# Reading the interface between a minibinder and thiamine diphosphokinase

The surface covered by our binder was a patch of loops and neighbouring helices on thiamine diphosphokinase from Actinomycetota. It offered exposed backbone, some nonpolar footholds and a scattering of charges.

Here is the target: METNRWAIVLAGGDAVRPELAHRIPSDAYVVAADSGLAQAQMLGIPVDAVIGDFDSADPTLVDMARESGAAIHEHPTDKDATDLELALRHAVDAGYERILLVGGTGGRLDHFLANALVLASAELAPRDIEWLVGDSRLMVVRRHVDIHGSPGDLVTLLAVGGPAVGVATEGLKWPLHGASLATGSTQGVSNELTGDHAIVELEAGTLLVIHTLLRSEV

Here is the starting binder, 89 residues long: MSKKEKLKKAADAYMELIANYGVTGNKEGLEEKIEKASEGYSEEEKEQIDFFKYRVYRLMKAPSEKRKNFAVQFYKHLKLNLKKQVKKL

Folding the sequences together gives this model.
Amino acid sequence: METNRWAIVLAGGDAVRPELAHRIPSDAYVVAADSGLAQAQMLGIPVDAVIGDFDSADPTLVDMARESGAAIHEHPTDKDATDLELALRHAVDAGYERILLVGGTGGRLDHFLANALVLASAELAPRDIEWLVGDSRLMVVRRHVDIHGSPGDLVTLLAVGGPAVGVATEGLKWPLHGASLATGSTQGVSNELTGDHAIVELEAGTLLVIHTLLRSEV
Amino acid sequence: MSKKEKLKKAADAYMELIANYGVTGNKEGLEEKIEKASEGYSEEEKEQIDFFKYRVYRLMKAPSEKRKNFAVQFYKHLKLNLKKQVKKL
């Protein structure tokens, strides 16, 4: 198992834009969580595995994946774990230390919030966890992250699970110099890149760092 | 030729490349064939064609032991995407 490769988790919800495929490494391990299999069709990419109870997955797509050699992991409906949690656990058990979530948005606000909190779970530490949502990239940061983009890109920092302590930034319009960000603080909301690179660091706690590209075109 | 017919022609060429490479694993002359399949199209037309073109290149980078299975998935996905794109024209 190559531990530096990405595991990509495809989750259901609103269809992703097909252009997102070129942001997915071609050598990644791809697992679809239940109805997230439709995202693979949308992206035009293959999957290595499909996992879930398949209560919302298109059975034609599941059959196609099975016939094409993808591993199928069917589980009974489990009220204690969502299909996303099962797919994340699958990636963890397979030894992946870098996980990228794609999809998992649209419709219900509670599912969106739950997904963000699951990604920030201590169970997934210290892995690199990221979530691609439209033109935004959410990164779960416990020590350090580098952000690459363009001047004016939005960068939001949100403390979760408690205060983020010793928060320091470089390359942002409103820098932080060893600040403490409480859960619920909006001090980090809608910061901006000043150049093509920023750094966010913290001594303790967990930040959701959300980088939004402002050059999105339709 | 209509916009629909142009898109189908290019996409079919790329899907044929997917199928052939999936079976044979033969990369000889493949990059030239990929680039030739998009020749003679406008920049707007090439934008639609790039969806298919990119997937041939992506398959070429896949691990060899997954090549055949991934080719089948790529082909099926591209066929469905072609139907959707043609409807929009």

Every structure and binding effect that follows was computed, and none was measured.

The binder met this surface with its third and fourth helices. Each round added mutations to the best design so far, which I will call the parent. Mutations always refer to the binder.

## Helix 3 and the target's exposed backbone

Round 1 was F51W+R58Y, and compared with the parent, it showed a large loss of predicted affinity. Binder F51 had rested against target P18 and L43, while binder R58 had hydrogen-bonded to the backbone of target A21, I24 and P25. The variant could not be placed reliably. Arginine can donate hydrogen bonds to several carbonyls at once, which tyrosine cannot, though the bulkier tryptophan may also have hurt.

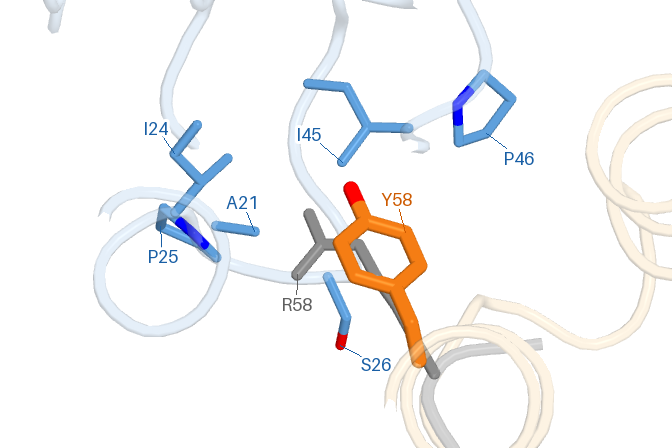
R58Y near target A21, I24 and P25, with the old side chain gray, the new one orange and target residues blue. The close-ups each come from a single predicted structure, whose polar contacts are dashed; some don't hold up in repeat predictions, and the text doesn't count them.

In round 2, swapping in R58Y+K66I left a far weaker predicted binder. Besides replacing that arginine, it removed the charge with which binder K66 had formed a salt bridge to target D48. No dependable pose emerged. Any relief of repulsion from nearby target R5 was apparently insufficient, and the starting design remained the parent.

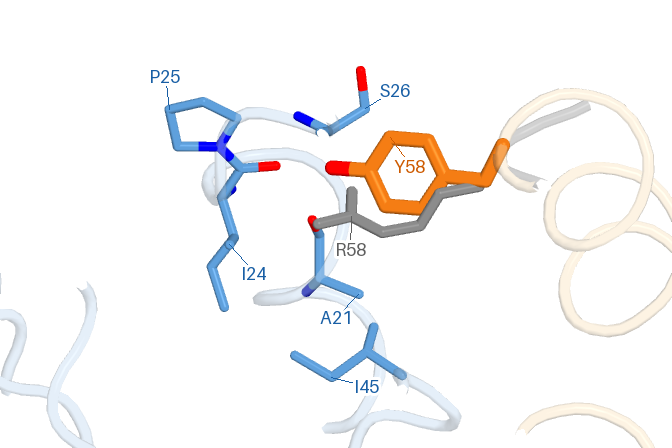
R58Y, laid onto the earlier design's pose, beside target I24, S26 and I45.

## The middle of helix 4

Round 3 brought V72K+H77Y, which in silico raised affinity. Binder K72 lay against target S68, as the valine had. Binder Y77 gave up histidine's hydrogen bond to the backbone of target I45, but spread across A40, Q41, G44 and I45. Elsewhere, binder P63 gained contact with target D27. The larger ring's broader coverage may have helped, although neither mutation was tested alone. This became the parent.

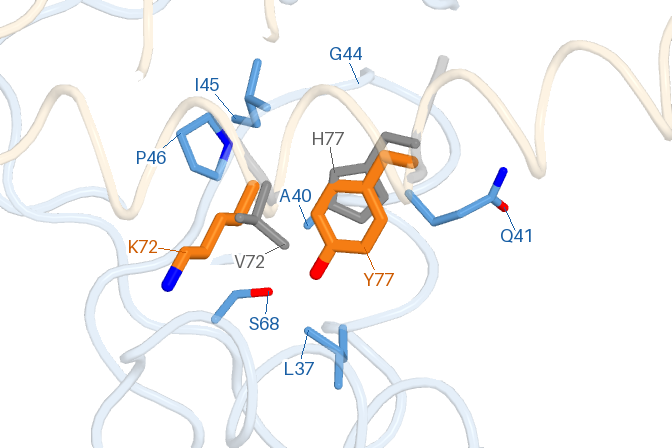
V72K+H77Y with target A40, Q41, G44, I45 and S68.

In round 4, P63I+Q73S appeared to impair modelled binding severely. Binder Q73 had reached between target P46 and S68 to hydrogen-bond with the backbone of V47. Serine was probably too short for that job, and replacing proline may have loosened the binder loop beside target D27. The variant's placement was too uncertain to tell.

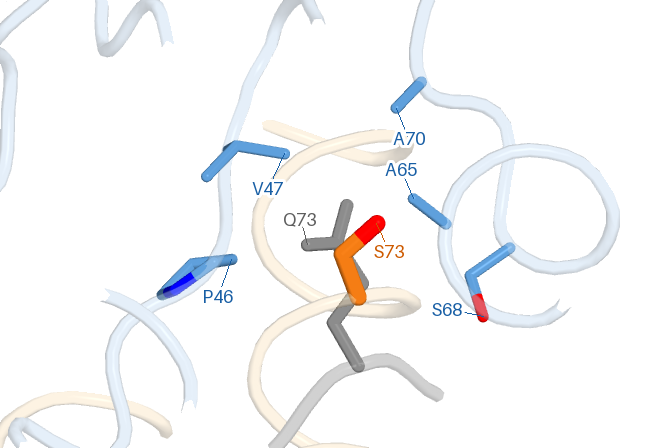
Q73S, superimposed on the earlier design's pose, near target P46, V47 and S68.

## Helix 3 and the loop into helix 4

What happened with F51R+Y54F in round 5? Predicted binding went down. Binder R51 kept contact with target P18 but lost L43, while binder F54 touched target A21 as well as H22. Unchanged neighbours suffered too: binder R55 lost its hydrogen bonds to the backbone of target P18 and L43, and binder R58 lost its bond to target A21. Perhaps an extra arginine unsettled this already positive face.

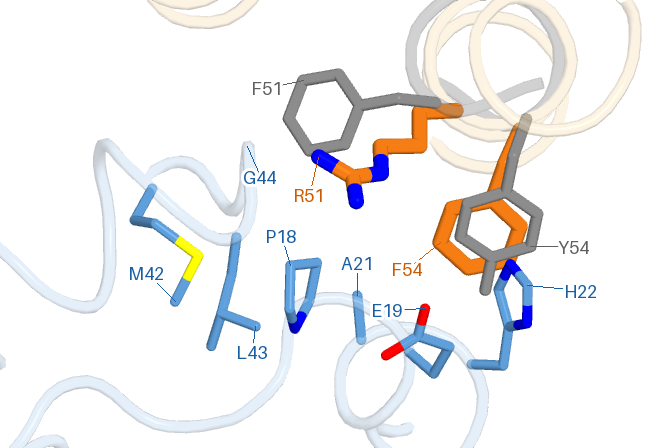
F51R+Y54F among target P18, A21, H22 and L43.

Given R58P+K61M+P63E in round 6, the binder was expected to bind far worse, and no reliable arrangement was found. Proline could not supply R58's hydrogen bonds and tends to disrupt helices. Glutamate at 63 may have repelled target D27. Binder K61 had bonded to target S26 through its own backbone, so methionine's part was harder to judge.

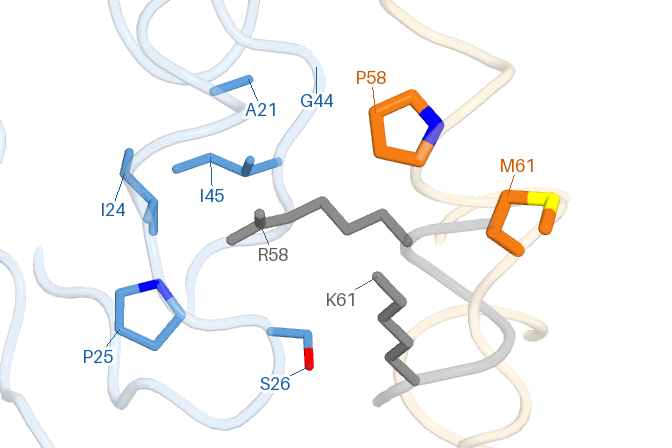
R58P+K61M beside target A21, I24, P25 and S26.

Round 7, A62L+N69I, showed a steep drop in computed affinity relative to the parent. Binder A62 had only grazed target S26, and binder N69 had leaned on target S68. Those modest contacts did not explain so large an effect, and there was no trustworthy new pose to inspect.

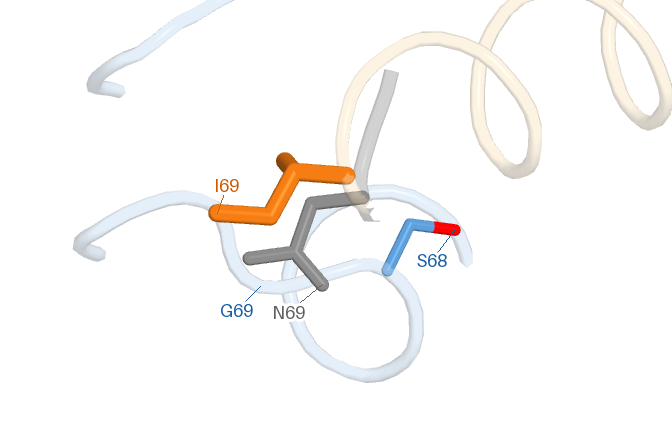
N69I, overlaid on the earlier design's pose, with target S68 and G69.

Introducing R58F+N69P in round 8 made for a much weaker predicted binder, with no settled position on the target. Phenylalanine's side chain had no donors for the backbone that R58 had held. Proline, replacing the asparagine beside target S68, may also have distorted helix 4.

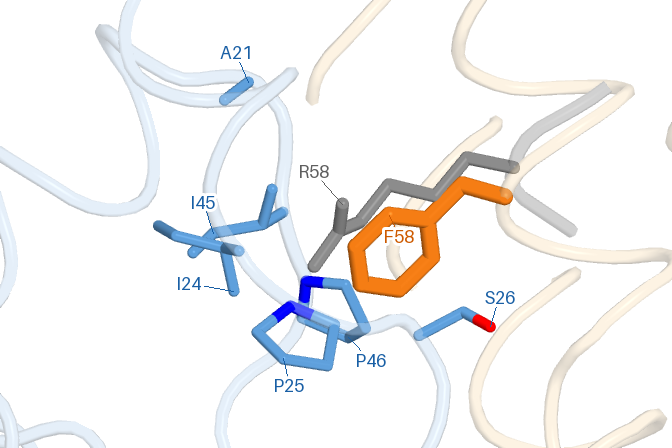
R58F near target A21, I24, P25 and I45.

## Helix 4 along target Q41 to D48

Round 9 tried K66R+Q73N, which in silico lowered affinity sharply. Both mutations were conservative, keeping the charge that had met target D48 and the amide that had bonded to target V47. But one side chain grew and the other shrank, and the complex became uncertain. Reach may have mattered as much as chemical class.

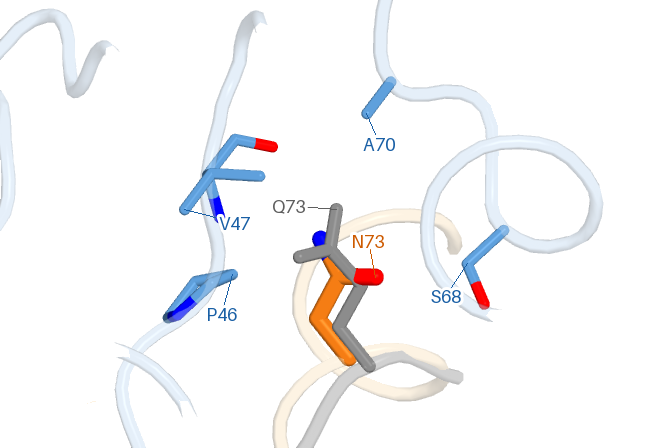
Q73N, laid onto the earlier design's pose, near target P46, V47 and S68.

In round 10, A62H+Q73W appeared to do great harm to predicted binding. Tryptophan put a rigid double ring where a slender glutamine had reached the backbone of target V47, and histidine added bulk near target S26. Crowding was plausible, though no credible pose was available to confirm it.

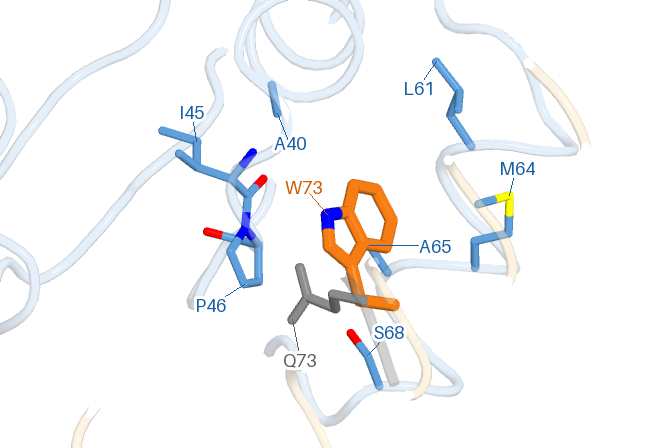
Q73W with target I45, P46, M64 and S68.

With Y77L+N81V in round 11, computed binding fell a long way. The pair removed the ring covering target A40, Q41, G44 and I45, along with the binder amide that had hydrogen-bonded to target Q41's backbone. The new contacts could not be established, and either loss might have mattered. The round 3 design was still the parent.

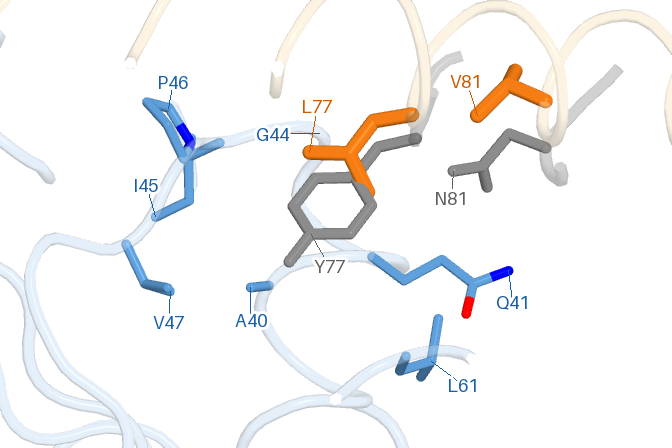
Y77L+N81V beside target A40, Q41, G44 and I45.

## Both helices around target G44 and P46

Given Y54N+R55Y in round 12, the binder was predicted to bind better. Binder N54 made no steady contact where tyrosine had met target H22. Binder Y55 settled against target G44, giving up arginine's bonds to the backbone of P18 and L43.

Binder F51 also left target P18 and L43, and binder F74 left target G44. Meanwhile, binder Y77 gained contact with target P46 and a hydrogen bond to the backbone of I45. I took this to suggest a shift toward a better fit on that central loop. Both mutations were carried forward.

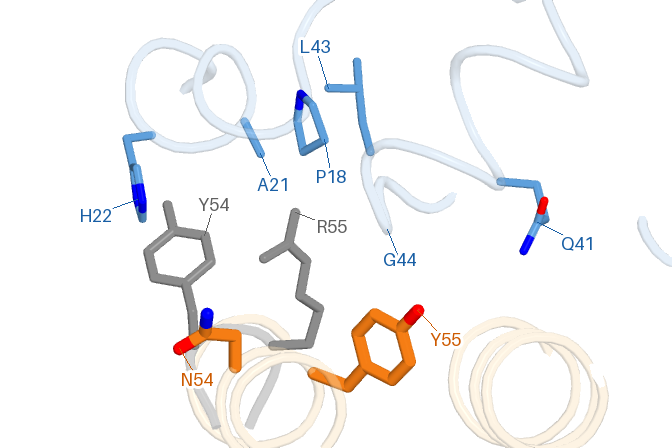
Y54N+R55Y with target P18, H22, L43 and G44.

In round 13, substituting K66L+K76R left the binder far weaker in the prediction, without a convincing pose. The two lysines had formed salt bridges with target D48 and E67, respectively. Arginine kept the charge, whereas leucine could not pair with aspartate. That made position 66 the likelier culprit, though it was not isolated.

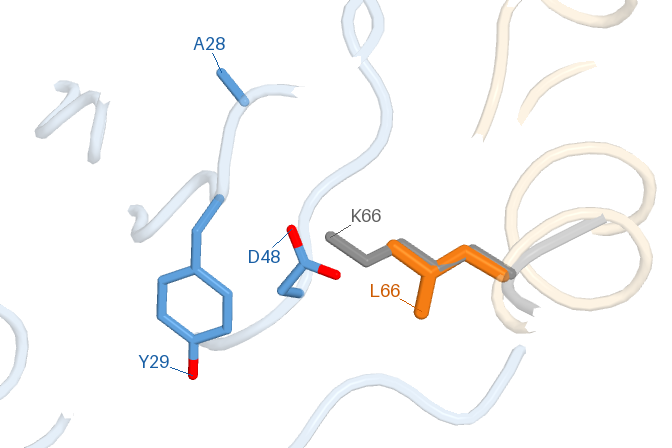
K66L, superimposed on the earlier design's pose, near target A28, Y29 and D48.

Round 14 combined Y55N+K76N+Y77I, and in silico affinity rose greatly. Binder N55 only brushed target G44, which binder F51 now contacted. Binder N76 stayed against target M64 but lost the salt bridge to E67. Binder I77 gave up tyrosine's contacts with target I45 and P46, stayed against Q41 and G44, and hydrogen-bonded to Q41 through its own backbone.

Smaller side chains may have let the helices sit more comfortably, but the contacts alone did not explain the size of the gain. All three mutations passed into the new parent.

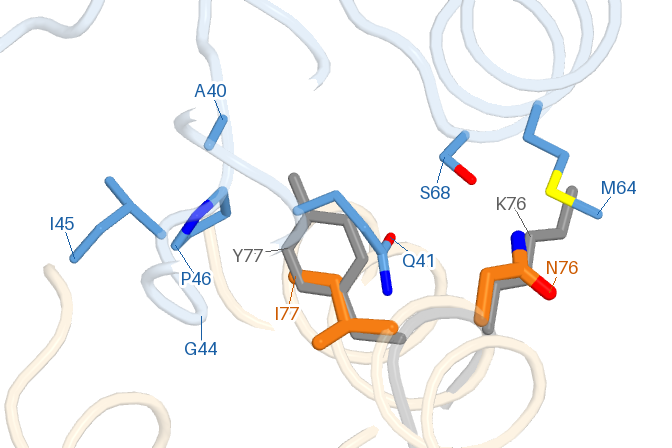
K76N+Y77I among target Q41, G44, P46 and M64.

In round 15, N69S+N76D+I77Y appeared to weaken modelled binding. Yet binder Y77 regained its broad contacts and its bond to target I45, and binder S69 and Q73 both gained hydrogen bonds to target S68. Extra contacts evidently guaranteed nothing. Binder D76 still touched target M64, but may have brought a negative charge too near E67. The parent stayed.

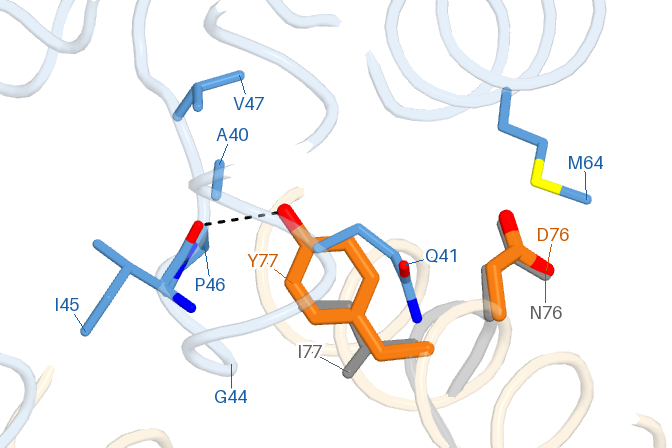
N76D+I77Y beside target Q41, G44, I45 and M64.

Given R58H+F70I in round 16, the binder was expected to bind much worse, and its position became unreliable. In the parent, R58 had bonded to the backbone of target A21 and I24, and binder F70 had covered target P46 and D48. Histidine probably lacked the reach, while isoleucine offered less surface than the ring.

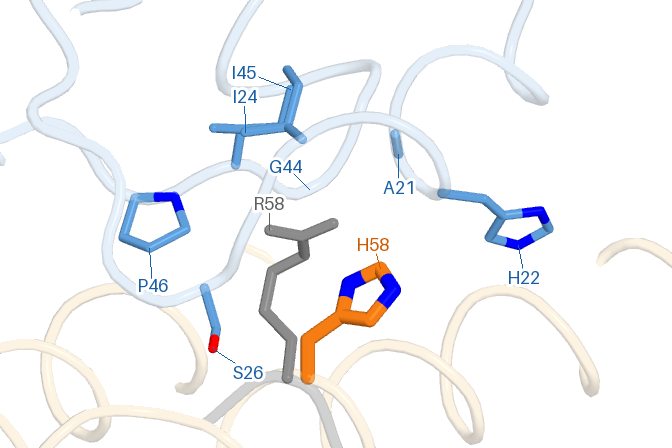
R58H near target A21, I24, S26 and I45.

## The interface as a whole

The best design overall came from round 14, with predicted binding far better than the start's. Relative to the start, it carried Y54N+R55N+V72K+K76N+H77I.

Here is its sequence: MSKKEKLKKAADAYMELIANYGVTGNKEGLEEKIEKASEGYSEEEKEQIDFFKNNVYRLMKAPSEKRKNFAKQFYNILKLNLKKQVKKL

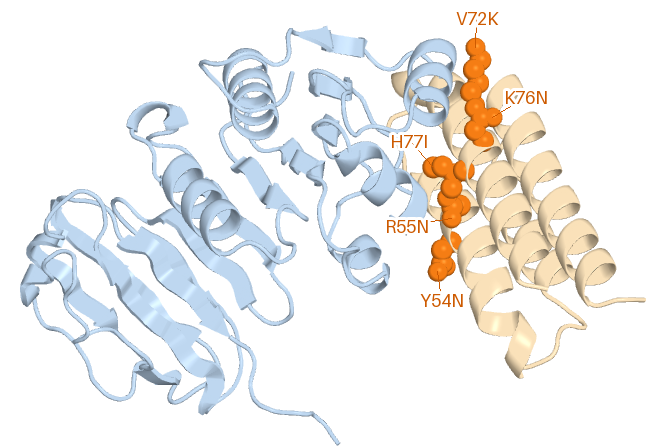
The final complex, with the target pale blue, the binder pale orange and side chains that differ from the start as orange spheres.

So what did this target want? The predictions favored long polar side chains at three binder positions: arginine at 58 for the backbone of target A21 and I24, glutamine at 73 for the backbone of target V47, and lysine at 66 for target D48. Every variant replacing one fared far worse, although each carried other mutations too.

They also favored nonpolar cover, with binder F70 and F74 on target P46, binder F51 and I77 on target G44, and binder L80 on target Q41 and M64. Small, neutral asparagines suited binder positions 54, 55 and 76 in this combination, and lysine suited 72. The salt bridge to target E67 was dispensable.

The combinations they disfavored put proline into the binder's helices, altered its loop at A62 or P63, replaced N69, or added positive charge at 51 or negative charge at 76. Above all, the predictions favored keeping side chains with the reach and the hydrogen-bond donors to hold the target's exposed backbone.